The target was the DUF4376 domain-containing protein from Escherichia coli, and the binder was a small helical protein of 83 residues. Structures and binding changes alike were computed, the latter by a model that judged predicted interfaces; nothing here was measured.

Target sequence: MHTIKSARNAAYNRDGTIDCEIQFEGEESWLPYTATEYDNSPHGKKLWGELKAGNHGPVSEYQENDTDRENARRLKNDEINTWRNAMEAASYTFEHNGRKWDYGKSTQARLEPSVAAAKAGILPLDFFWTDAQNNDVPVSADELIALSDAAAKALFAKGMEIHIRQRNMKKEIAALNDTAAILDYKVGWGKEAEA

Starting design: MSEELSELYQLYKKRKYEIRKLLENAKNFEDFLKKAIEEFPDKKELFEKILKFLKDKEYAEKVKIYLQMIKADTDYFIEKKNQ

The predicted pose of the binder on its target:
């Protein structure tokens, strides 16, 4: 039966777990190890209790380090990328000719066949498009083309806003040197962008 | 074995959140290692060796203890995040 024989050089991580080195029974080498309260194995429970009791010497205080900062930045960059993908996939509304209409990537994809028919002169005479309030609005070929152009302009402008915001957030995170500040960074539009 | 486990630990500390995602979605340690082979092709040989150690009666218990340590550290992180 092989168990943990010894531990040494224990130090707290920021989250309250304990980094140390362990030596397995029958082994001379020392391996890096992170002891946690949530390890429900018999060996893990025993080691955690022994470290907390001081049976393997003192547990040094947490010290800020580059690895924790880099991991925190990676997490926040992933959050920003997830936010960006969500914003790029979302539907929005804009006003055109006194009505609110949906726009977004999926809306443009749905518009394309109808706009092609309008440009080819084969759009049905009783054709309609649905506004943001779920009203079916009769539209001529020229009105549909104009609506589609306005939606495309709105989508381009929104795409630029998303791009600029995600780049600014990544720059702000890169300028933070405190792990807690990085982890607490709020991903999103911010207050001024809510307009 | 020791060299491989130490290398795994260093990879975990450097790529902590990526490893946590794999563990969160894995059914067991064998499944985790198989997924890691695909997710870290530049570390394929490392994970293949650890998988062999996990299946080798001489090393299996020590490998399981070490993988359980990483799993428990992952569970600790997830618990704190959900608070």
């Amino acid at each position: 039966m092989h168990t943990i024989k010894s531990a040494r050089n224990a130090a707290y991580n920021r989250d309250g777990t304990i980094d140390c080195e362990i030596q397995f029974e029958g082994e001379e080498s020392w391996l890096p190890y992170t002891a946690t309260e949530y390890d429900n194995s018999p060996h893990g429970k025993k080691l955690w209790g022994e470290l907390k009791a001081g049976n393997h010497g003192p547990v040094s205080e947490y010290q800020e380090n580059d690895t924790d900062r880099e991991n925190a930045r990676r997490l926040k960059n992933d959050e920003i990328n997830t936010w960006r993908n969500a914003m790029e996939a979302a539907s929005y509304t804009f006003e055109h000719n006194g009505r609110k209409w949906d726009y977004g990537k999926s809306t443009q994809a749905r518009l394309e066949p109808s706009v092609a028919a309008a440009k080819a002169g084969i759009l049905p005479l009783d054709f309609f498009w649905t506004d943001a309030q779920n009203n079916d609005v009769p539209v001529s070929a020229d009105e549909l083309i104009a609506l589609s152009d306005a939606a495309a302009k709105a989508l381009f402008a929104k795409g630029m806003e998303i791009h600029i915001r995600q780049r600014n957030m990544k720059k702000e995170i890169a300028a933070l040197n405190d792990t807690a500040a990085i982890l607490d960074y709020k991903v999103g539009w911010g207050k001024e962008a809510e307009a | 074995m020791s060299e491989e486990l130490s290398e795994l630990y260093q990879l975990y500390k450097k790529r902590k959140y990526e490893i946590r995602k794999l563990l969160e979605n894995a059914k067991n340690f064998e499944d985790f290692l198989k997924k890691a082979i695909e997710e870290f092709p530049d570390k394929k040989e490392l994970f293949e060796k650890i998988l062999k150690f996990l299946k080798d009666k001489e090393y299996a218990e020590k490998v399981k203890i070490y993988l359980q340590m990483i799993k428990a550290d992952t569970d600790y992180f997830i618990e704190k995040k959900n608070q």

The starting design sat mainly on two of its helices, helix 1 and helix 5, against target strands running through D15 to D19 and L31 to A35. A target helix around N71 and R74 bordered the site. From helix 1, binder Y9 packed on target P32 and Y33 and hydrogen-bonded to D19 and T34, while binder K13 formed a salt bridge with target D19. From helix 5, binder K62 paired with target E27, I65 and Y66 covered F24, H43 and L31, and M69 lay on Y33 and T34. Farther along, binder Y76 reached D15, T17, T36 and Y38. Two spots held like charges close together: binder R15 near target R74, and binder D73 near target D15.

## K16L

This mutation replaced a charged lysine near the start of helix 2 with a greasy leucine. K16 sat at the rim of the interface, making only slight contact with target N71.

Of the two, the better binder of the target was predicted to be the working design, which stayed as it was. The model did not settle on a placement for the variant, so L16's contacts could not be read. So slight a contact did not explain the drop; loss of the positive charge was one possible cause.

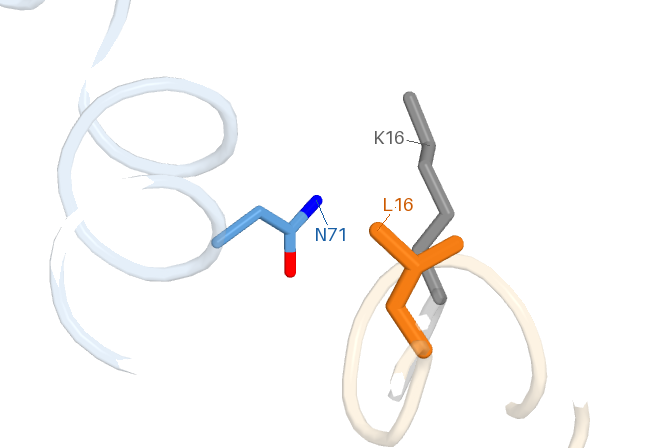
Close-up of K16L, with the old side chain in gray, the new one in orange and target residue N71 in blue. Throughout, dashed lines are the polar contacts of just the one model drawn; the text follows the consensus of the predictions, so the two can differ.

## R15L

Binder R15 lay in the loop between helices 1 and 2, with its positive charge close to that of target R74. The mutation put an uncharged leucine there.

The predicted affinity class for R15L was compromised, and the working design was kept. Again no reliable placement emerged for the new side chain. Removing a like-charge clash might have been expected to help, so the contacts did not account for this result.

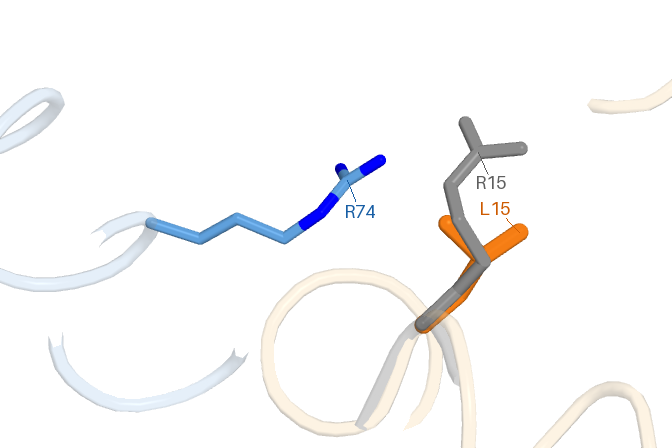
Close-up of R15L, laid onto the earlier design's pose, with target residue R74.

## K16S

Position 16 was varied again, this time to serine, which is short and polar. The lysine it replaced still had only its marginal contact with target N71.

Relative to the working design, K16S was predicted to bind worse, so the lysine stayed. The variant's own interface was not resolved with confidence. Serine and leucine share little except the absence of lysine's charge, which made that loss the simplest inference for both results, though not a proven one.

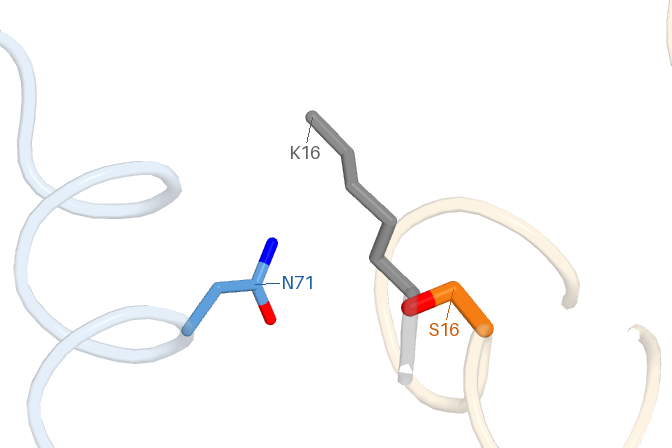
Close-up of K16S, with target residue N71.

## K13M

Binder K13, on helix 1, made a salt bridge with target D19, and its backbone hydrogen-bonded to target N71. Methionine kept much of the length of the side chain but not its charge.

Of the two, neither was predicted to be the better binder, and the working design was left unchanged. M13 had no dependable modelled position. Losing a salt bridge would normally carry a cost; perhaps methionine's hydrophobic character made up for it, but no contacts were available to confirm that.

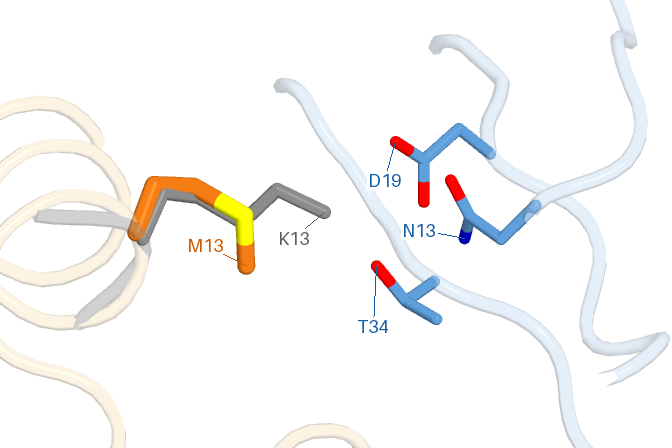
Close-up of K13M, laid onto the earlier design's pose, with target residues N13, D19 and T34.

## Y66Q

Binder Y66 sat in the middle of helix 5. Its ring packed on target L31, and its side chain hydrogen-bonded to the backbone of target P32. The mutation introduced glutamine, which is polar but has no ring.

The predicted affinity class for Y66Q was compromised, and Y66 was retained. The pose of the variant was too uncertain to show what Q66 touched. The likely reason was the loss of aromatic surface against a hydrophobic patch, which glutamine could not replace.

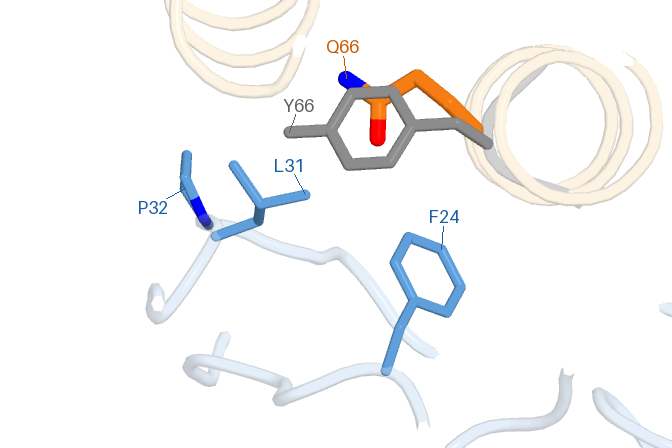
Close-up of Y66Q, laid onto the earlier design's pose, with target residues F24, L31 and P32.

## S6T

Binder S6, on helix 1, came only marginally near target L31 and P32. Threonine kept the hydroxyl and added a methyl group.

Relative to the working design, S6T was predicted to bind better, and it became the new working design. T6 now packed on target P32. The added methyl probably supplied a little hydrophobic contact where serine had offered almost none.

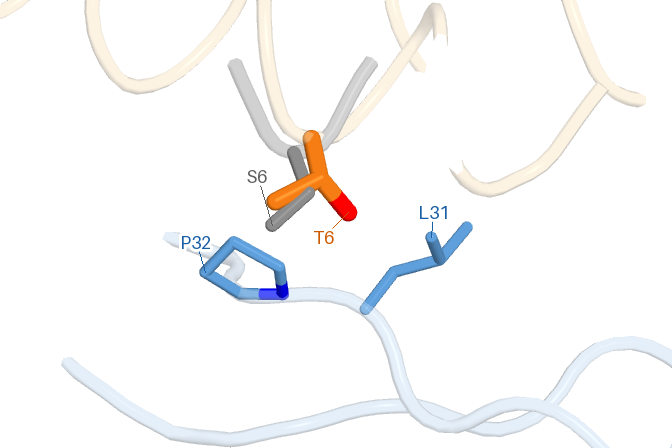
Close-up of S6T, with target residues L31 and P32.

## R15Y

The loop position came up again, with tyrosine in place of arginine. In the current working design, R15 had no steady contact with the target.

Of the two, the better binder was predicted to be the variant, and Y15 was carried forward. Yet Y15 made no steady target contact either, and some packing elsewhere disappeared: binder D73 on target T34 and T36, and binder Y76 on target D15. The contacts therefore did not explain the gain.

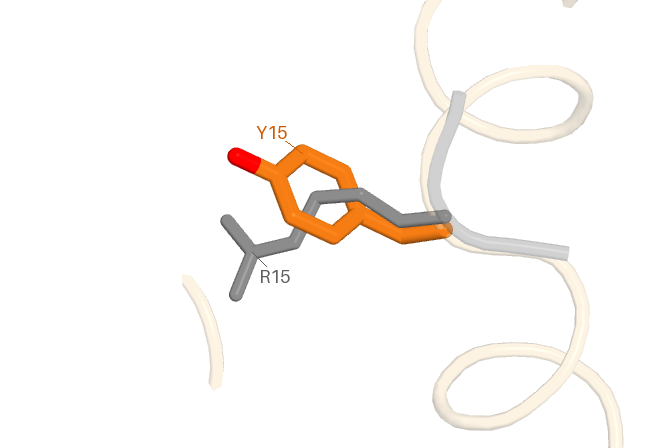
Close-up of R15Y, where no target residue was close enough to be drawn.

## T6Y, K62L, M69F and Y76M

Four mutations were made together. Binder T6 packed on target P32. Binder K62 packed on target T3, F24 and E27, formed a salt bridge with E27 and hydrogen-bonded through its side chain to the backbone of E25. Binder M69 packed on target Y33 and T34, and Y76 on Y38.

The predicted affinity class for this combination was severely compromised, and none of the four was kept. The variant had no trustworthy modelled interface. Leucine at 62 could not have kept the salt bridge with E27, which may have contributed, but the four effects could not be separated.

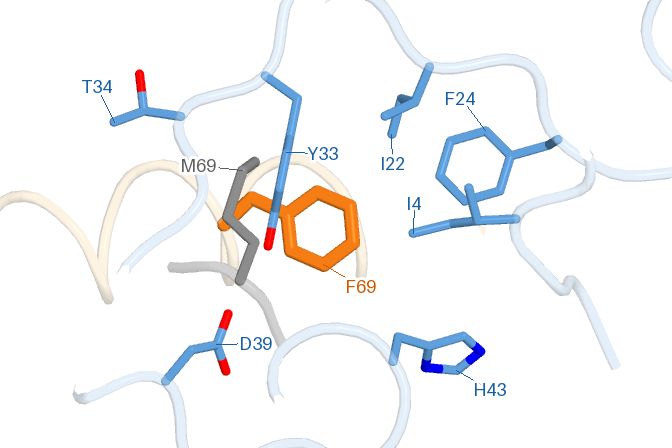
Close-up of M69F, one of the four mutations, with target residues I4, I22, F24, Y33, T34, D39 and H43.

## D73H

Binder D73, on helix 5, made only a slight contact with target Y38 in the current working design. The mutation exchanged its negative charge for histidine's aromatic ring.

Relative to the working design, D73H was predicted to bind far worse, and D73 stayed. H73 could not be placed with confidence. Nothing in the aspartate's slight contact explained so large a drop.

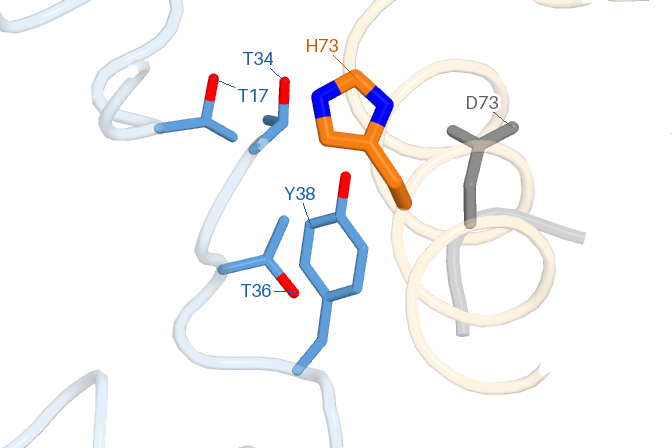
Close-up of D73H, laid onto the earlier design's pose, with target residues T17, T34, T36 and Y38.

## M69P

Binder M69, on helix 5, packed on target Y33 and T34. Proline is shorter and more rigid, and usually fits poorly within a helix.

Of the two, the better binder was predicted to be the variant, which became the working design. P69 still packed on Y33 but no longer on T34. Elsewhere, binder K13 gained a hydrogen bond to target N13, and K62 gained packing on H2. Those added contacts may have outweighed the lost one, although how proline brought them about was unclear.

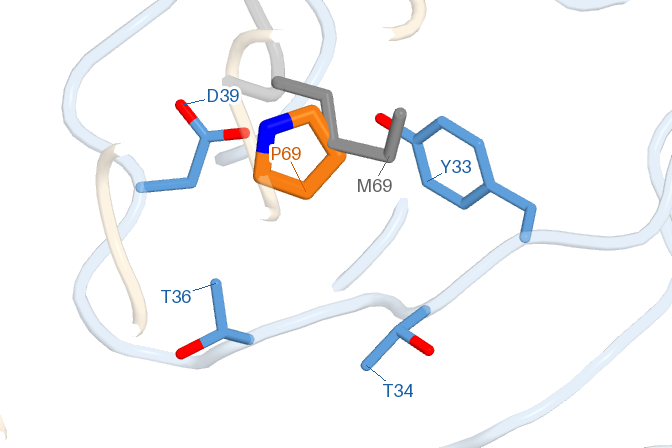
Close-up of M69P, with target residues Y33, T34, T36 and D39.

## D73H, with P69 in place

The histidine was tried again in the new background, where binder D73 lay close to target D15, negative charge near negative charge.

The predicted affinity class for D73H was unaltered this time, and the working design kept its aspartate. H73 hydrogen-bonded to target D15 and T36 and packed on D15, T17 and T36, while binder I65 gained contacts with Y33. Against that, three contacts from helix 1 were lost: S2 to S29, L5 to L31, and the hydrogen bond from Y9 to T34. Relief of the charge clash was probably offset by those losses.

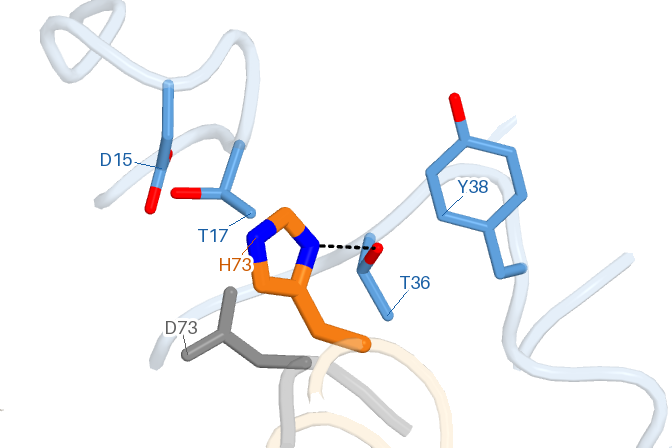
Close-up of D73H in the later working design, with target residues D15, T17, T36 and Y38.

## T6V

Binder T6 packed on target P32. Valine has a similar shape but carries a methyl group in place of the hydroxyl.

Relative to the working design, T6V was predicted to bind about the same, so threonine remained. V6 kept the packing on P32. Small gains by binder Q68 and P69 on target D39 and T34 came with losses at S2, L5 and K13. The hydroxyl probably mattered little here, since the shared methyl could make the contact.

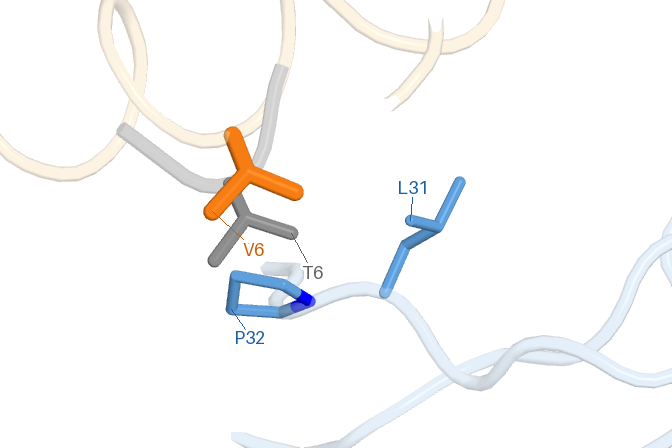
Close-up of T6V, with target residues L31 and P32.

## Y9H, K16L, D73H and Y76I

Four mutations were again combined. Binder Y9 packed on target P32 and Y33 and hydrogen-bonded to D19 and T34. K16 now formed a salt bridge with target D15, with a backbone hydrogen bond to N71. D73 sat near D15, and Y76 packed on Y38.

Of the two, the better binder was predicted to be the variant, and all four mutations entered the working design. H9 kept everything except the bond to D19. L16 gave up the salt bridge but kept its backbone bond and packed on N71. H73 packed on D15, T17, T36 and Y38 and hydrogen-bonded to T36; I76 still packed on Y38. Removing the negative charge beside D15 may have helped, but the gain belonged to the set, not to any one member.

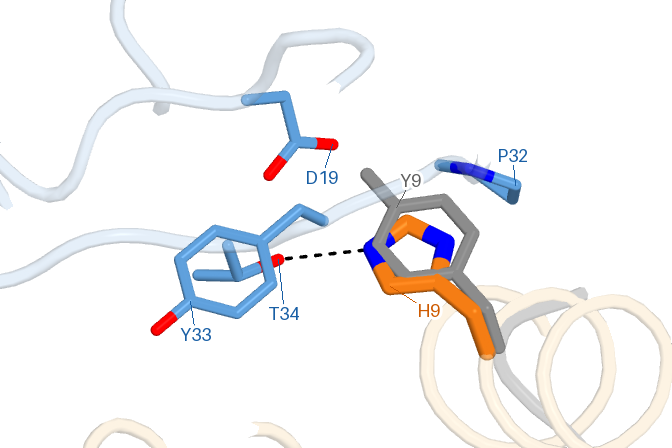
Close-up of Y9H, one of the four mutations, with target residues D19, P32, Y33 and T34.

## Y17F

Binder Y17, on helix 2, packed on target N71, L75 and L183. Phenylalanine kept the ring and dropped the hydroxyl.

The predicted affinity class for Y17F was unaltered, and tyrosine stayed. F17 still packed on N71 and L75 but not on L183. The retained ring probably did most of the work.

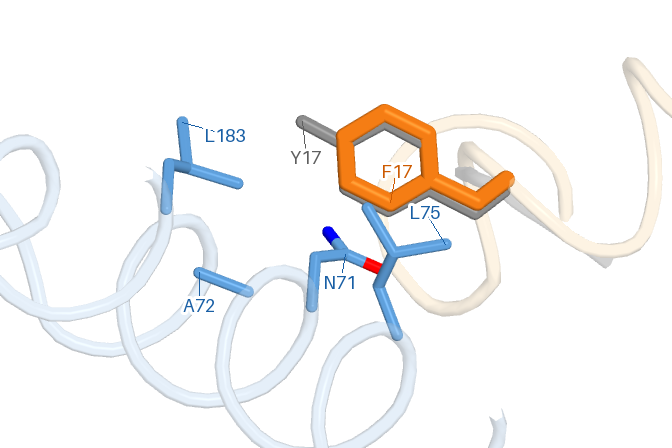
Close-up of Y17F, with target residues N71, A72, L75 and L183.

## I76R

Binder I76, on helix 5, packed on target Y38. Arginine replaced this compact hydrophobic side chain with a long, charged one.

Relative to the working design, I76R was predicted to bind about the same, and I76 was kept. R76 also packed on Y38, while binder P69 lost its contact with T34. Both side chains could probably cover the tyrosine ring, one with branched carbons and the other with its long chain.

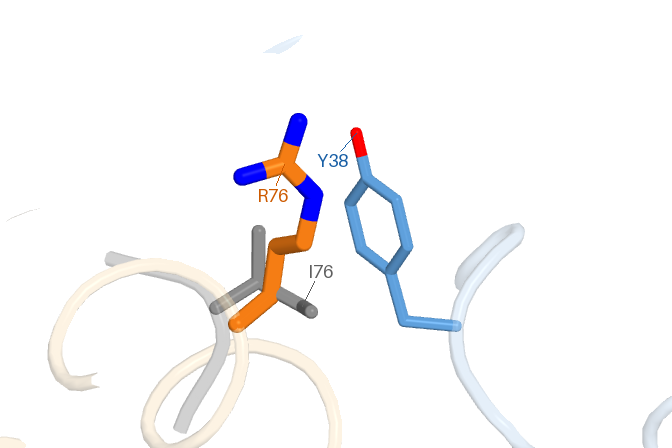
Close-up of I76R, with target residue Y38.

## The design that came out best

The overall best was the variant that brought in Y9H, K16L, D73H and Y76I, on top of S6T, R15Y and M69P. It was predicted to bind far better than the starting design, with a confidently modelled interface.

Final design: MSEELTELHQLYKKYLYEIRKLLENAKNFEDFLKKAIEEFPDKKELFEKILKFLKDKEYAEKVKIYLQPIKAHTDIFIEKKNQ

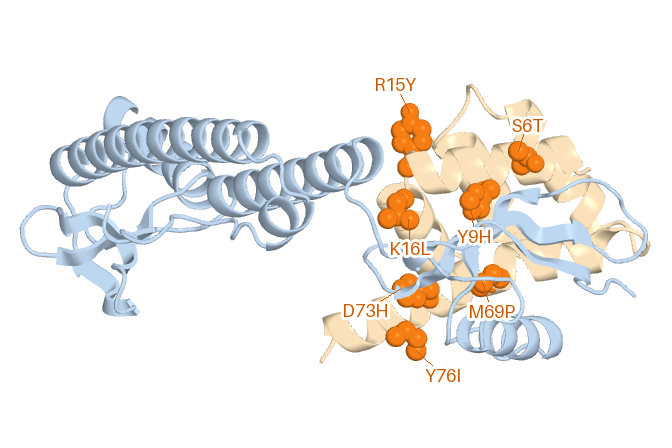
The whole final complex, with the target in pale blue, the binder in pale orange and the side chains that differ from the start as orange spheres.

## What this target wants from a binder

The predictions favor a helix 5 that covers the target's exposed strands. Position 66 wants an aromatic side chain over L31 and P32; glutamine was predicted to be worse. I65 belongs over F24, Y33 and H43, and K62 suits acidic E27, though neither was tested alone. Proline at 69 was favored over methionine, a result worth treating as specific to this binder.

On helix 1, position 6 wants a small side chain with a methyl group against P32. Position 9 can be tyrosine or, in combination, histidine. K13 matches D19 by charge, yet methionine was predicted to do about as well, so that salt bridge may not be essential.

Near D15, a negative charge at 73 is best avoided, but histidine's predicted effect ranged from far worse to neutral to part of a gain as the background changed. Position 16 was just as dependent on context: leucine looked worse alone and acceptable within a favored set. At 15, tyrosine was favored and leucine was not, for reasons the contacts leave open. Position 17 wants a ring, and 76 needs only something able to cover Y38.